# Nanobody edits at a helical surface of archaeal NusA

The target is an archaeal protein annotated as the probable transcription termination protein NusA, possibly represented here by a single domain. The site lies near its N-terminus, on a helix of mixed hydrophobic and charged residues and the segments flanking it.

Target sequence: MAKIKFDFDHMKFMALFEKITRTSVKDCIIDENQITFIIKWDNIGKAVGKNGSNVKLLERKLGKKIRIIKFDDDCAQFTQNLIYPLRNVMVEKEDNDIIITGPDTKTKALLIGRNSQNLRKLESILKRYFEIGDVKVQ

Starting nanobody, 118 residues: QVQLVESGGGLVQAGGSLRLSCAASGSVFSIGAMGWYRQAPGKERELVAAILILSGTTYYADSVKGRFTISRDNAKNTVYLQMNSLKPEDTAVYYCAALGLDPLKEYWGQGTQVTVSS

In silico complex, binder last:
């Protein structure tokens, strides 16, 4: 189980992201083949750059695929941003739980992932910013 | 190449304050982040606070939030760590670190001792 903590690699990726995109980064999540940058105050288009130019440069410099996601203070909306590009999915907060509904068996399987790995990762990211219980797919 | 010069460490009673300084010189245009790490005897070096140079965005370890403040003076290429409400657990060697972005390289200061007595 990977612990997400701020360290020197996170500083490196975030500093380079801000230099290349000229946007303010909130956080980054480092996976084996992908880095996800979370921004809050700037629009995604500015960060991506014209014709994806900033993403392409970041991918070349960092040797990993780059994903950019906008933070939202509303937990349900941020969950929706995290699961993009999955569509026709309802996300609601019920008590302390996050409930993700539908639309079909294929989409729900993608949300959960093998051995629930995608669901557990989604929970871990959300718990960095919000006080929540479980994330459930129905 | 970047050189980091730290100052401001010392002995202080619990509840007291110290201000650490770290001046960067050399190829400073490439620096994208600066921060403070600490290492207590028998423990791993841990990040205390960091600042992203371009945006000014700051990050803090949970153990120091509300007590420590990182700041910088762009004109002097200097970062500061204001440490308030110090506890014996804050006793450590404090290291300034900088991240160069072209090339991607870590720079470290020599360390400055901070000792908090009860």
């Amino acid at each position: 189980m990977a612990k997400i903590k701020f360290d020197f690699d996170h500083m490196k990726f975030m500093a380079l992201f801000e230099k290349i995109t000229r946007t303010s980064v909130k956080d980054c999540i480092i996976d084996e083949n992908q880095i996800t940058f979370i921004i809050k105050w700037d629009n995604i288009g500015k960060a991506v750059g014209k014709n994806g130019s900033n993403v392409k440069l970041l991918e070349r410099k960092l040797g990993k695929k780059i994903r950019i996601i906008k933070f939202d203070d509303d937990c349900a909306q941020f969950t929706q941003n995290l699961i993009y590009p999955l569509r026709n999915v309802m996300v609601e907060k019920e008590d302390n739980d996050i409930i993700i509904t539908g639309p079909d068996t294929k989409t729900k399987a993608l949300l959960i992932g093998r051995n629930s790995q995608n669901l557990r990762k989604l929970e871990s990211i959300l718990k960095r910013y919000f006080e929540i219980g479980d994330v459930k797919v129905q | 190449q970047v050189q980091l010069v730290e100052s401001g460490g010392g002995l202080v009673q619990a509840g007291g304050s110290l201000r650490l300084s770290c001046a960067a010189s050399g190829s400073v245009f490439s620096i994208g982040a600066m921060g403070w790490y600490r290492q207590a005897p028998g423990k791993e070096r841990e990040l205390v606070a960091a600042i992203l140079i371009l945006s000014g965005t700051t990050y803090y370890a949970d153990s120091v939030k509300g007590r420590f403040t990182i700041s910088r003076d762009n004109a002097k290429n200097t970062v500061y760590l204001q440490m308030n409400s110090l506890k014996p657990e804050d006793t450590a060697v404090y290291y300034c670190a900088a991240l160069g972005l072209d090339p991607l390289k870590e720079y470290w200061g020599q360390g400055t001792q901070v000792t908090v007595s009860s």

Nothing here has been tested experimentally: all structures and binding effects are computed. Numbering is sequential along each chain and follows no antibody scheme. Each candidate is built on the running best and compared with it, and every edit is in the binder.

## The CDR2 and CDR3 margins

The first candidate, L54A+E106R, alters CDR2 Leu54, which rests on target Glu18 and Lys19, and CDR3 Glu106, which meets target Phe8. Its predicted affinity stays about level with the running best, so the starting design is kept. Ala54 only grazes Glu18, while Arg106 still reaches Phe8. Either both edits matter little or their effects cancel.

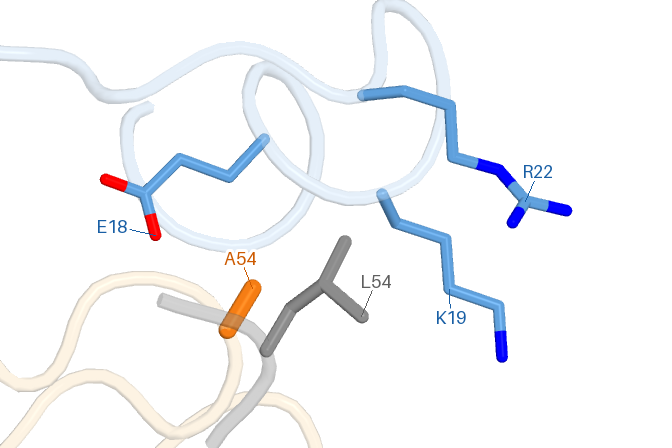
L54A beside target Glu18, Lys19 and Arg22, with the old side chain in gray, the new one in orange and target residues in blue. These views use one predicted model apiece and draw its polar contacts as dashes; the text goes by what most predictions agree on, which may be fewer bonds.

L101K+E106L replaces CDR3 Leu101, which covers target Ala15, Leu16 and Lys19, along with Glu106 at target Phe8. Where these edits are made, predicted affinity drops sharply, and they are discarded. No reliable bound arrangement emerges. A lysine may be ill suited to a greasy patch bordered by another lysine, though the edits are not separated.

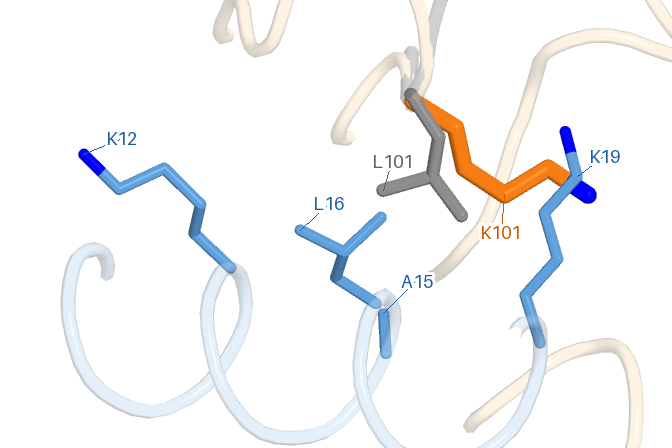
L101K, laid onto the earlier design's pose, with target Lys12, Ala15, Leu16 and Lys19.

S55W enlarges a CDR2 serine that hydrogen-bonds to target Glu18. Applied to the running best, it is predicted to be roughly binding-neutral and is not kept. Trp55 lies against target Glu18, Arg22, Thr23 and Ser24 and bonds to the Thr23 backbone. Wider coverage of this polar edge may simply offset the lost bond to Glu18.

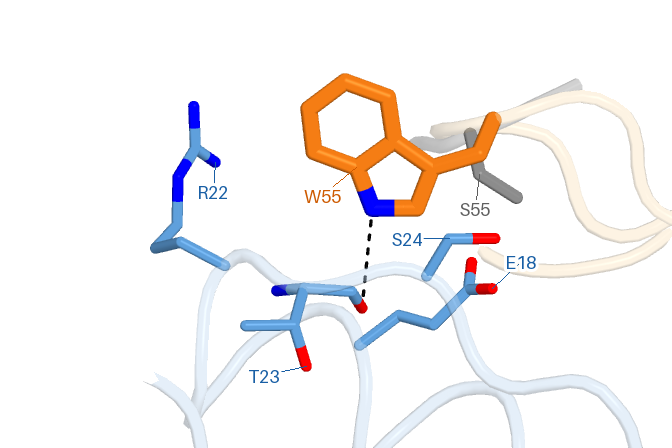
S55W with target Glu18, Arg22, Thr23 and Ser24.

## The helix face around target Met11 and Ala15

A50F+T57V+L99F changes three sites: CDR2 Ala50 contacts target Phe6 and Met11, Thr57 skims target Glu18 and Val25, and CDR3 Leu99 meets target Phe8 and Lys12. Under these edits, predicted affinity moves strongly upward, and the candidate becomes the running best.

The binder shifts, setting Phe50 against target His10, Met11 and Met14 and Phe99 against target Lys12 and Ala15, while Val57 stays marginal. Binder Ala33 gains target Met11, and framework Tyr37 trades target Phe8 for a hydrogen bond to Asp9. The larger rings plausibly fill space along the helix, but this candidate cannot apportion the gain.

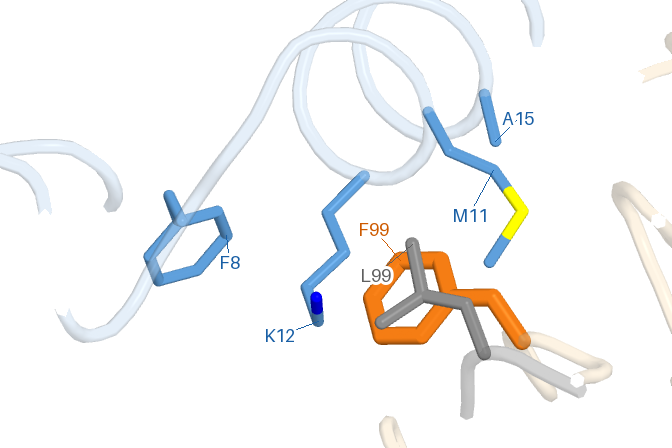
L99F with target Phe8, Met11, Lys12 and Ala15.

G35I+L52F+F99Q alters CDR1 Gly35, which grazes target Met11, CDR2 Leu52, which lies on target Met14, Ala15 and Glu18, and Phe99, at target Lys12 and Ala15. Predicted affinity sinks far below the running best, which stands. The complex cannot be modelled with confidence. Added bulk at positions 35 and 52 may crowd the helix, although the lost ring could also contribute.

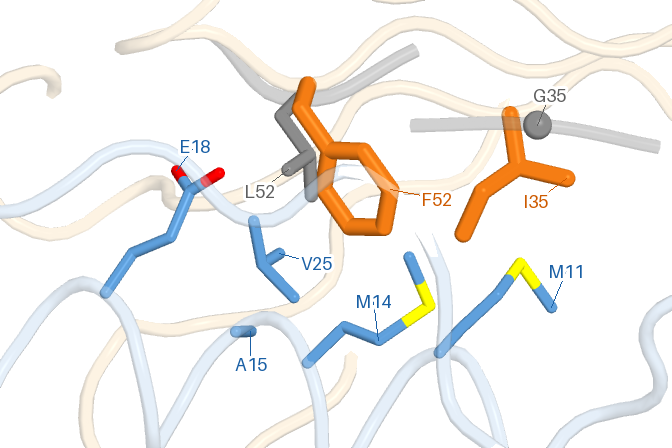
L52F and G35I with target Met11, Met14, Ala15, Glu18 and Val25.

L52Y+F99Y puts tyrosines in place of the same leucine and phenylalanine, which flank target Ala15. With these edits, computed affinity falls steeply, and neither is retained. Tyr52 keeps the leucine's partners, but the binder shifts and Tyr99 meets target Phe8, Met11 and Lys12. Binder Ala33 leaves target Met11, and Tyr37 loses target Asp9. Extra bulk or poorly accommodated hydroxyls may be responsible.

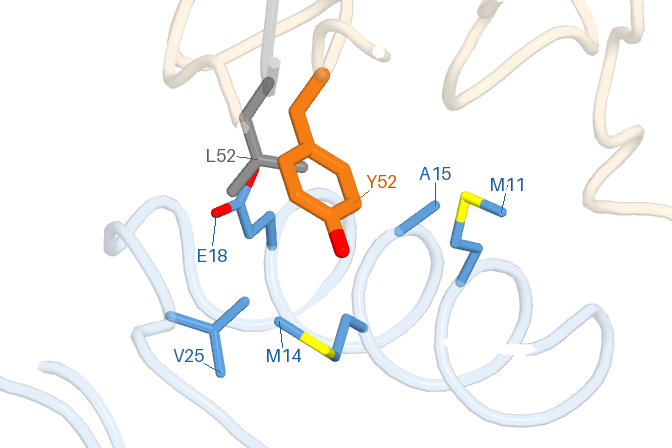
L52Y with target Met11, Met14, Ala15, Glu18 and Val25.

L52E+Y59A again replaces Leu52 on the helix, together with CDR2 Tyr59, which touches and hydrogen-bonds to target His10. The pair is predicted to disfavor binding heavily and is dropped. No dependable binding mode is found. Glu52 would bring a negative charge near target Glu18, and Ala59 gives up both ring and hydroxyl, so either could be costly.

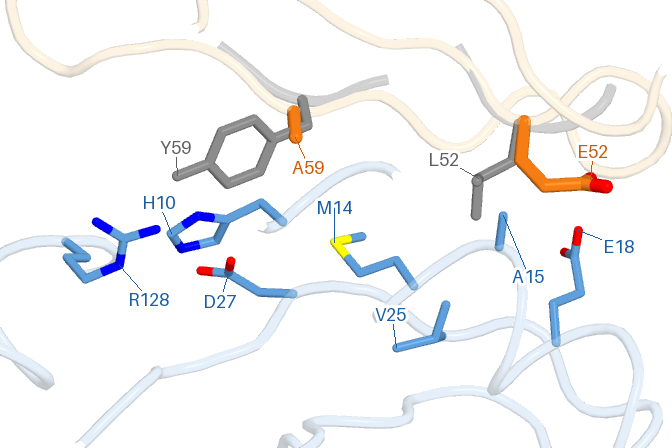
L52E and Y59A, laid onto the earlier design's pose, with target His10, Met14, Ala15, Glu18 and their neighbors.

A33D+Y59L+L101P changes CDR1 Ala33 at target Met11, Tyr59 at target His10, and Leu101, which contacts target Ala15 and Lys19 and bonds to that lysine through its backbone. Predicted affinity moves far downward, leaving the running best in place. The binder's placement is uncertain. A charge beside methionine, a lost aromatic ring and a constrained CDR3 backbone are all possible causes.

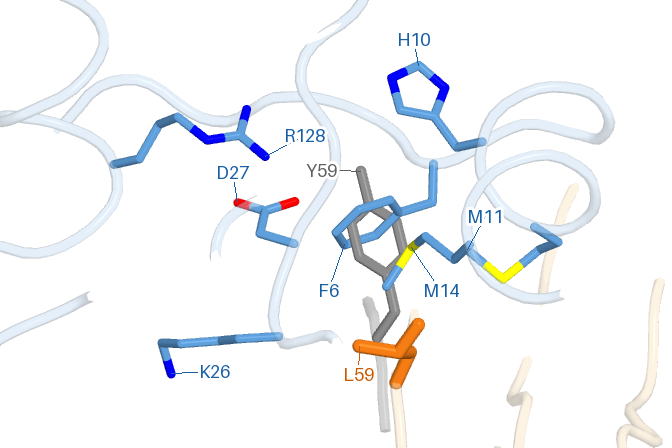
Y59L with target Phe6, His10, Met11, Met14 and nearby residues.

G35N+L101P pairs that proline edit, at target Ala15 and Lys19, with a larger residue for the glycine near target Met11. This candidate's predicted affinity lies well below the running best, and it is set aside. In a shifted pose, Asn35 reaches Met11 and Pro101 touches target Ala15 and Leu16, but the bond from position 101 to Lys19 is gone. Binder Tyr37 also loses target Asp9 and Met11. Either edit could have displaced the binder.

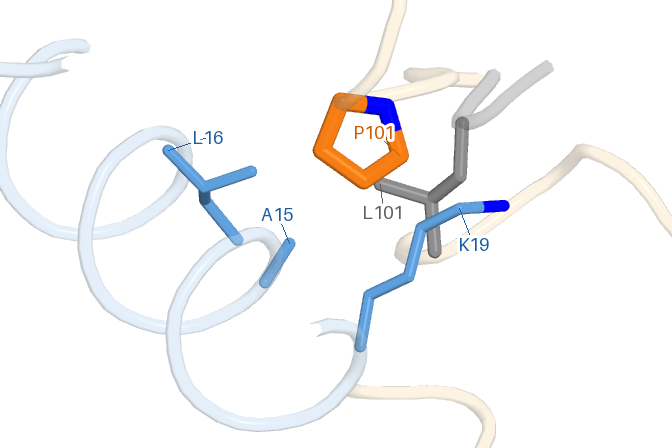
L101P with target Ala15, Leu16 and Lys19.

## CDR3 and its neighbors

M34A+A97R edits CDR1 Met34 and CDR3 Ala97, both only marginally in contact with target Met11. Where they are made, predicted affinity declines, so they are not carried forward. Arg97 reaches target Phe8, and binder Tyr37 exchanges its bond to target Asp9 for one to the Phe8 backbone. These contacts do not clearly explain the loss. Position 34 usually faces a nanobody's core, so shortening it may weaken loop support.

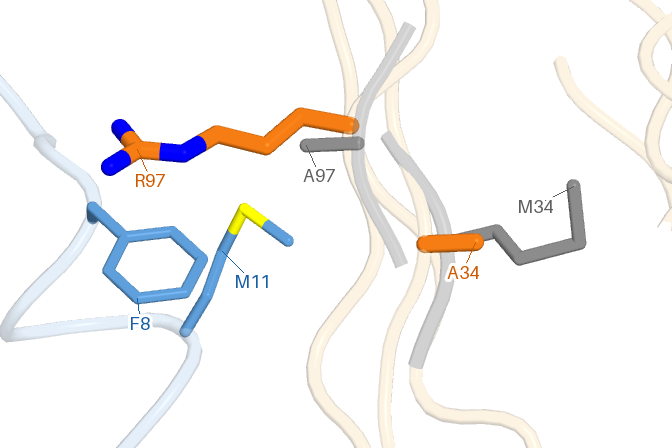
A97R and M34A with target Phe8 and Met11.

F99L alone restores the original leucine in place of the ring on target Lys12 and Ala15. The reversal is predicted to disfavor binding strongly, and Phe99 stays. Leu99 contacts target Phe8, Met11 and Lys12 but not Ala15, and binder Tyr37 moves from target Asp9 to Asp7. This isolates Phe99 as important in this background, perhaps because its shape helps seat the binder on the helix.

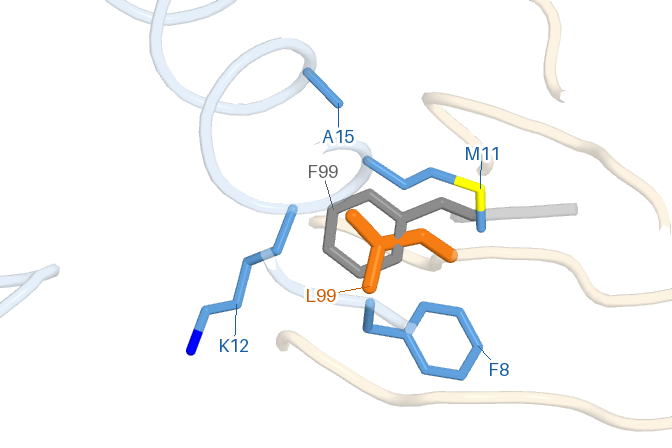
F99L with target Phe8, Met11, Lys12 and Ala15.

L101Q substitutes a polar residue for the leucine on target Ala15 and Lys19. Under this edit, predicted affinity moves downward, and the leucine is kept. Gln101 touches both residues and bonds to the Ala15 backbone, but the backbone bond to Lys19 disappears. The patch appears to prefer a branched nonpolar side chain to an amide.

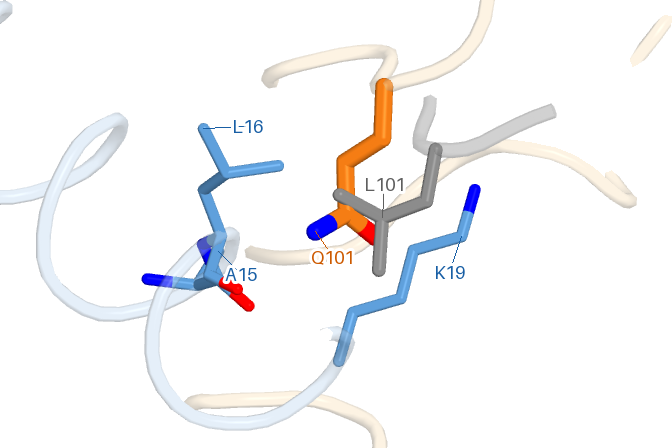
L101Q with target Ala15, Leu16 and Lys19.

F50K+V57F+L101E alters Phe50 on target His10, Met11 and Met14, Val57 at the fringe of target Val25 and Lys26, and Leu101 on target Ala15 and Lys19. Predicted affinity sinks far below the running best, and the candidate is dropped. The binder shifts, with Lys50 forming a salt bridge to target Asp7, Glu101 forming one to target Lys19, and Phe57 meeting target Ser24 and Trp41. The ion pairs probably fail to repay the loss of hydrophobic packing.

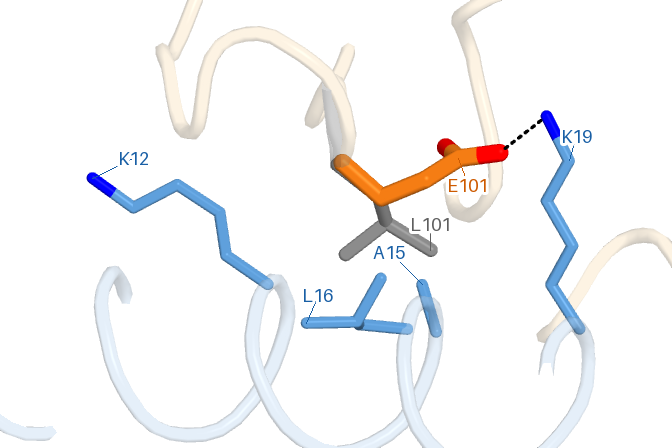
L101E with target Lys12, Ala15, Leu16 and Lys19, the old binder laid onto the new pose.

## The target's N-terminal segment and the adjoining helix

V57F+E106R replaces Val57, still skimming target Val25 and Lys26, and Glu106, which now forms a salt bridge with target Lys12. With these edits, predicted affinity climbs, giving a new running best. The pose shifts so that Phe57 lies on target Phe6 and Met14, binder Phe50 also reaches Phe6, and Arg106 meets target Phe8. The resulting aromatic cluster may outweigh the lost salt bridge. Both edits appeared earlier in combinations with no gain, and neither is tested alone.

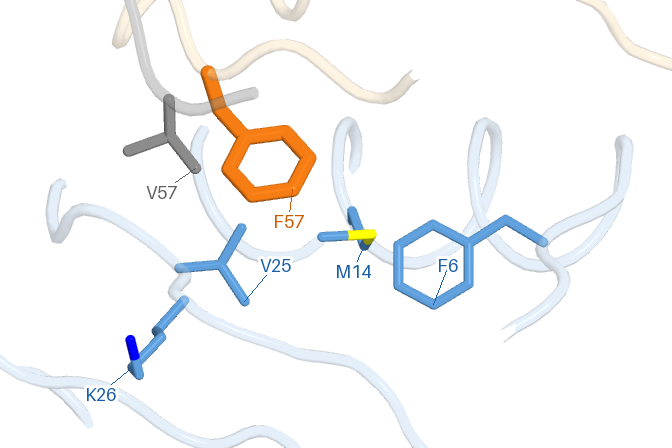
V57F with target Phe6, Met14, Val25 and Lys26.

Y59N+L104E changes Tyr59, now lying along target Lys5 and Phe6 and bonded to the Phe6 backbone, and CDR3 Leu104, which touches target Leu16. The pair is predicted to disfavor binding markedly and is discarded. Asn59 retains only its contact with Phe6, Glu104 finds no steady partner, and binder Phe57 loses Phe6. Both ends of the interface give up nonpolar contact, a likely cause.

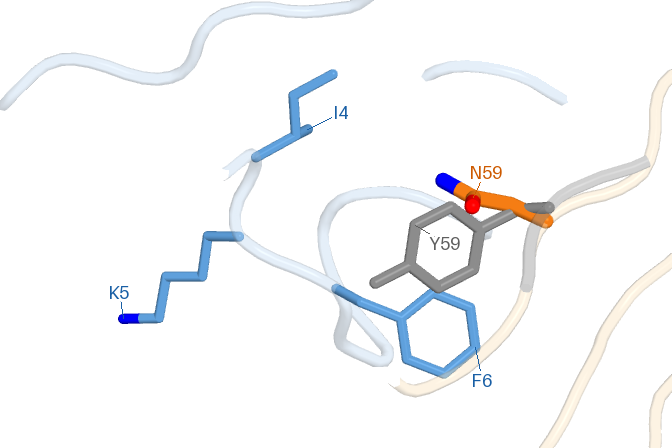
Y59N with target Ile4, Lys5 and Phe6.

F57Y+F99Q edits the ring on target Phe6 and Met14 and the ring now on target Phe8 and Lys12. Predicted affinity scarcely moves, and the running best is unchanged. Tyr57 keeps both partners, Gln99 keeps Lys12, and binder Arg106 gains a hydrogen bond to the target Phe8 backbone. That bond may compensate, or Phe99 may matter less in this pose than it did earlier.

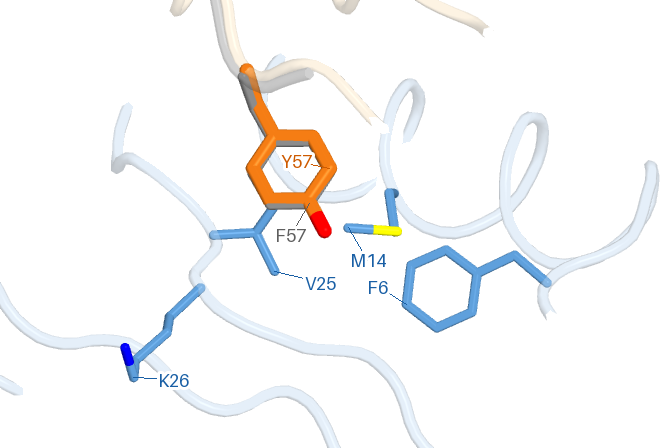
F57Y with target Phe6, Met14, Val25 and Lys26.

A98E introduces a charge at a CDR3 alanine that grazes target Met11. Predicted affinity stays about level with the running best, and the edit is not adopted. Glu98 remains peripheral, which may explain the tolerance, although binder Leu101 loses target Ala15 and Leu16.

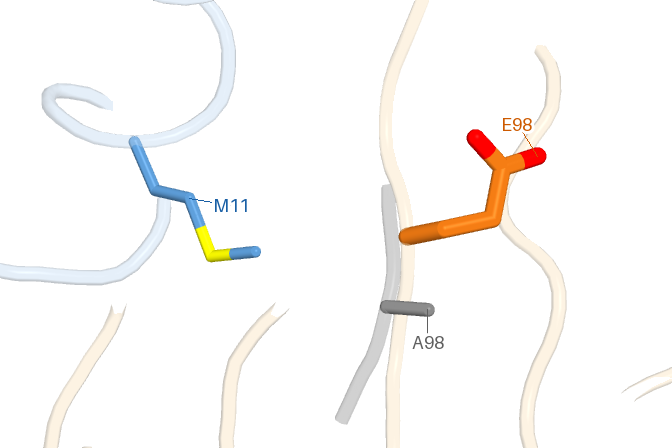
A98E with target Met11.

G35S adds a small side chain to the glycine lying just off target Met11. Where it is made, predicted affinity rises, and the candidate becomes the running best. Ser35 hardly touches Met11 and binder Tyr37 loses target Phe8, so contacts do not explain the gain. Serine may steady the local backbone while avoiding the bulk of isoleucine or asparagine.

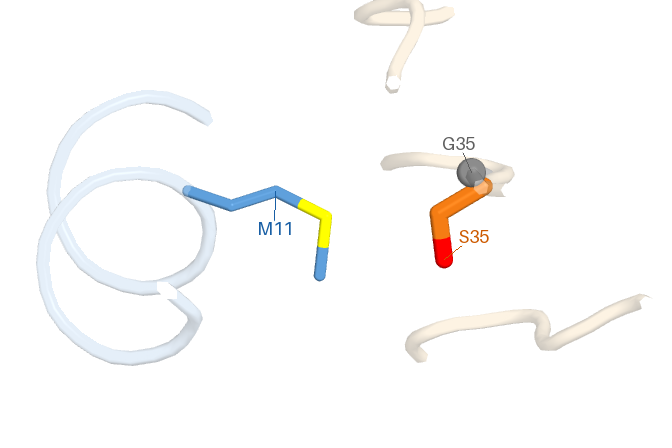
G35S with target Met11.

## The resulting interface

The best design overall carries G35S+A50F+T57F+L99F+E106R. It is predicted to bind far better than the start, with a confidently modelled interface.

Final sequence: QVQLVESGGGLVQAGGSLRLSCAASGSVFSIGAMSWYRQAPGKERELVAFILILSGFTYYADSVKGRFTISRDNAKNTVYLQMNSLKPEDTAVYYCAAFGLDPLKRYWGQGTQVTVSS

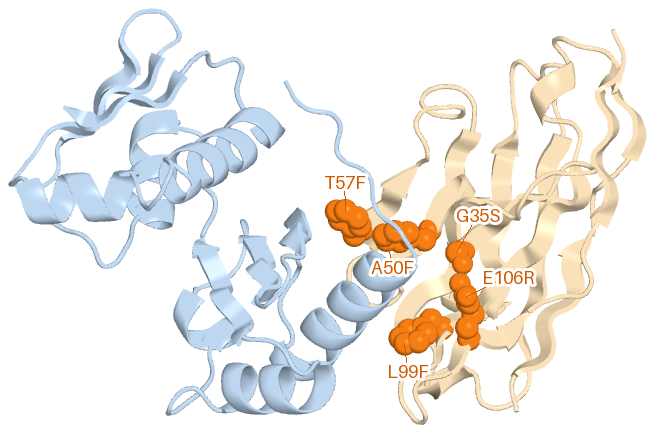
The whole final complex, with the target in pale blue, the binder in pale orange and side chains that differ from the start as orange spheres.

The predictions favor aromatic and aliphatic coverage of the target's helix and preceding loop. Binder Phe50 and Phe57 gather around target Phe6, Met11 and Met14, while Tyr59 bonds to the Phe6 backbone. Binder Phe99 covers target Phe8, Met11 and Lys12, with Arg106 also at Phe8. Phenylalanine at 99 clearly outperforms leucine where compared directly, though glutamine is tolerated later alongside Tyr57. Leucines suit binder position 52, over target Met14 and Ala15, and position 101, over target Ala15, Leu16 and Lys19. Near target Met11, small residues such as binder Ala33 and Ser35 are favored, while positions 55 and 98 allow more variety.

Mostly on the evidence of combined edits, the predictions argue against bulk at 35, rings or charge at 52, and removal of Tyr59. They also disfavor polar residues or proline at 101, and exchanging hydrophobic contact at 50 and 101 for salt bridges.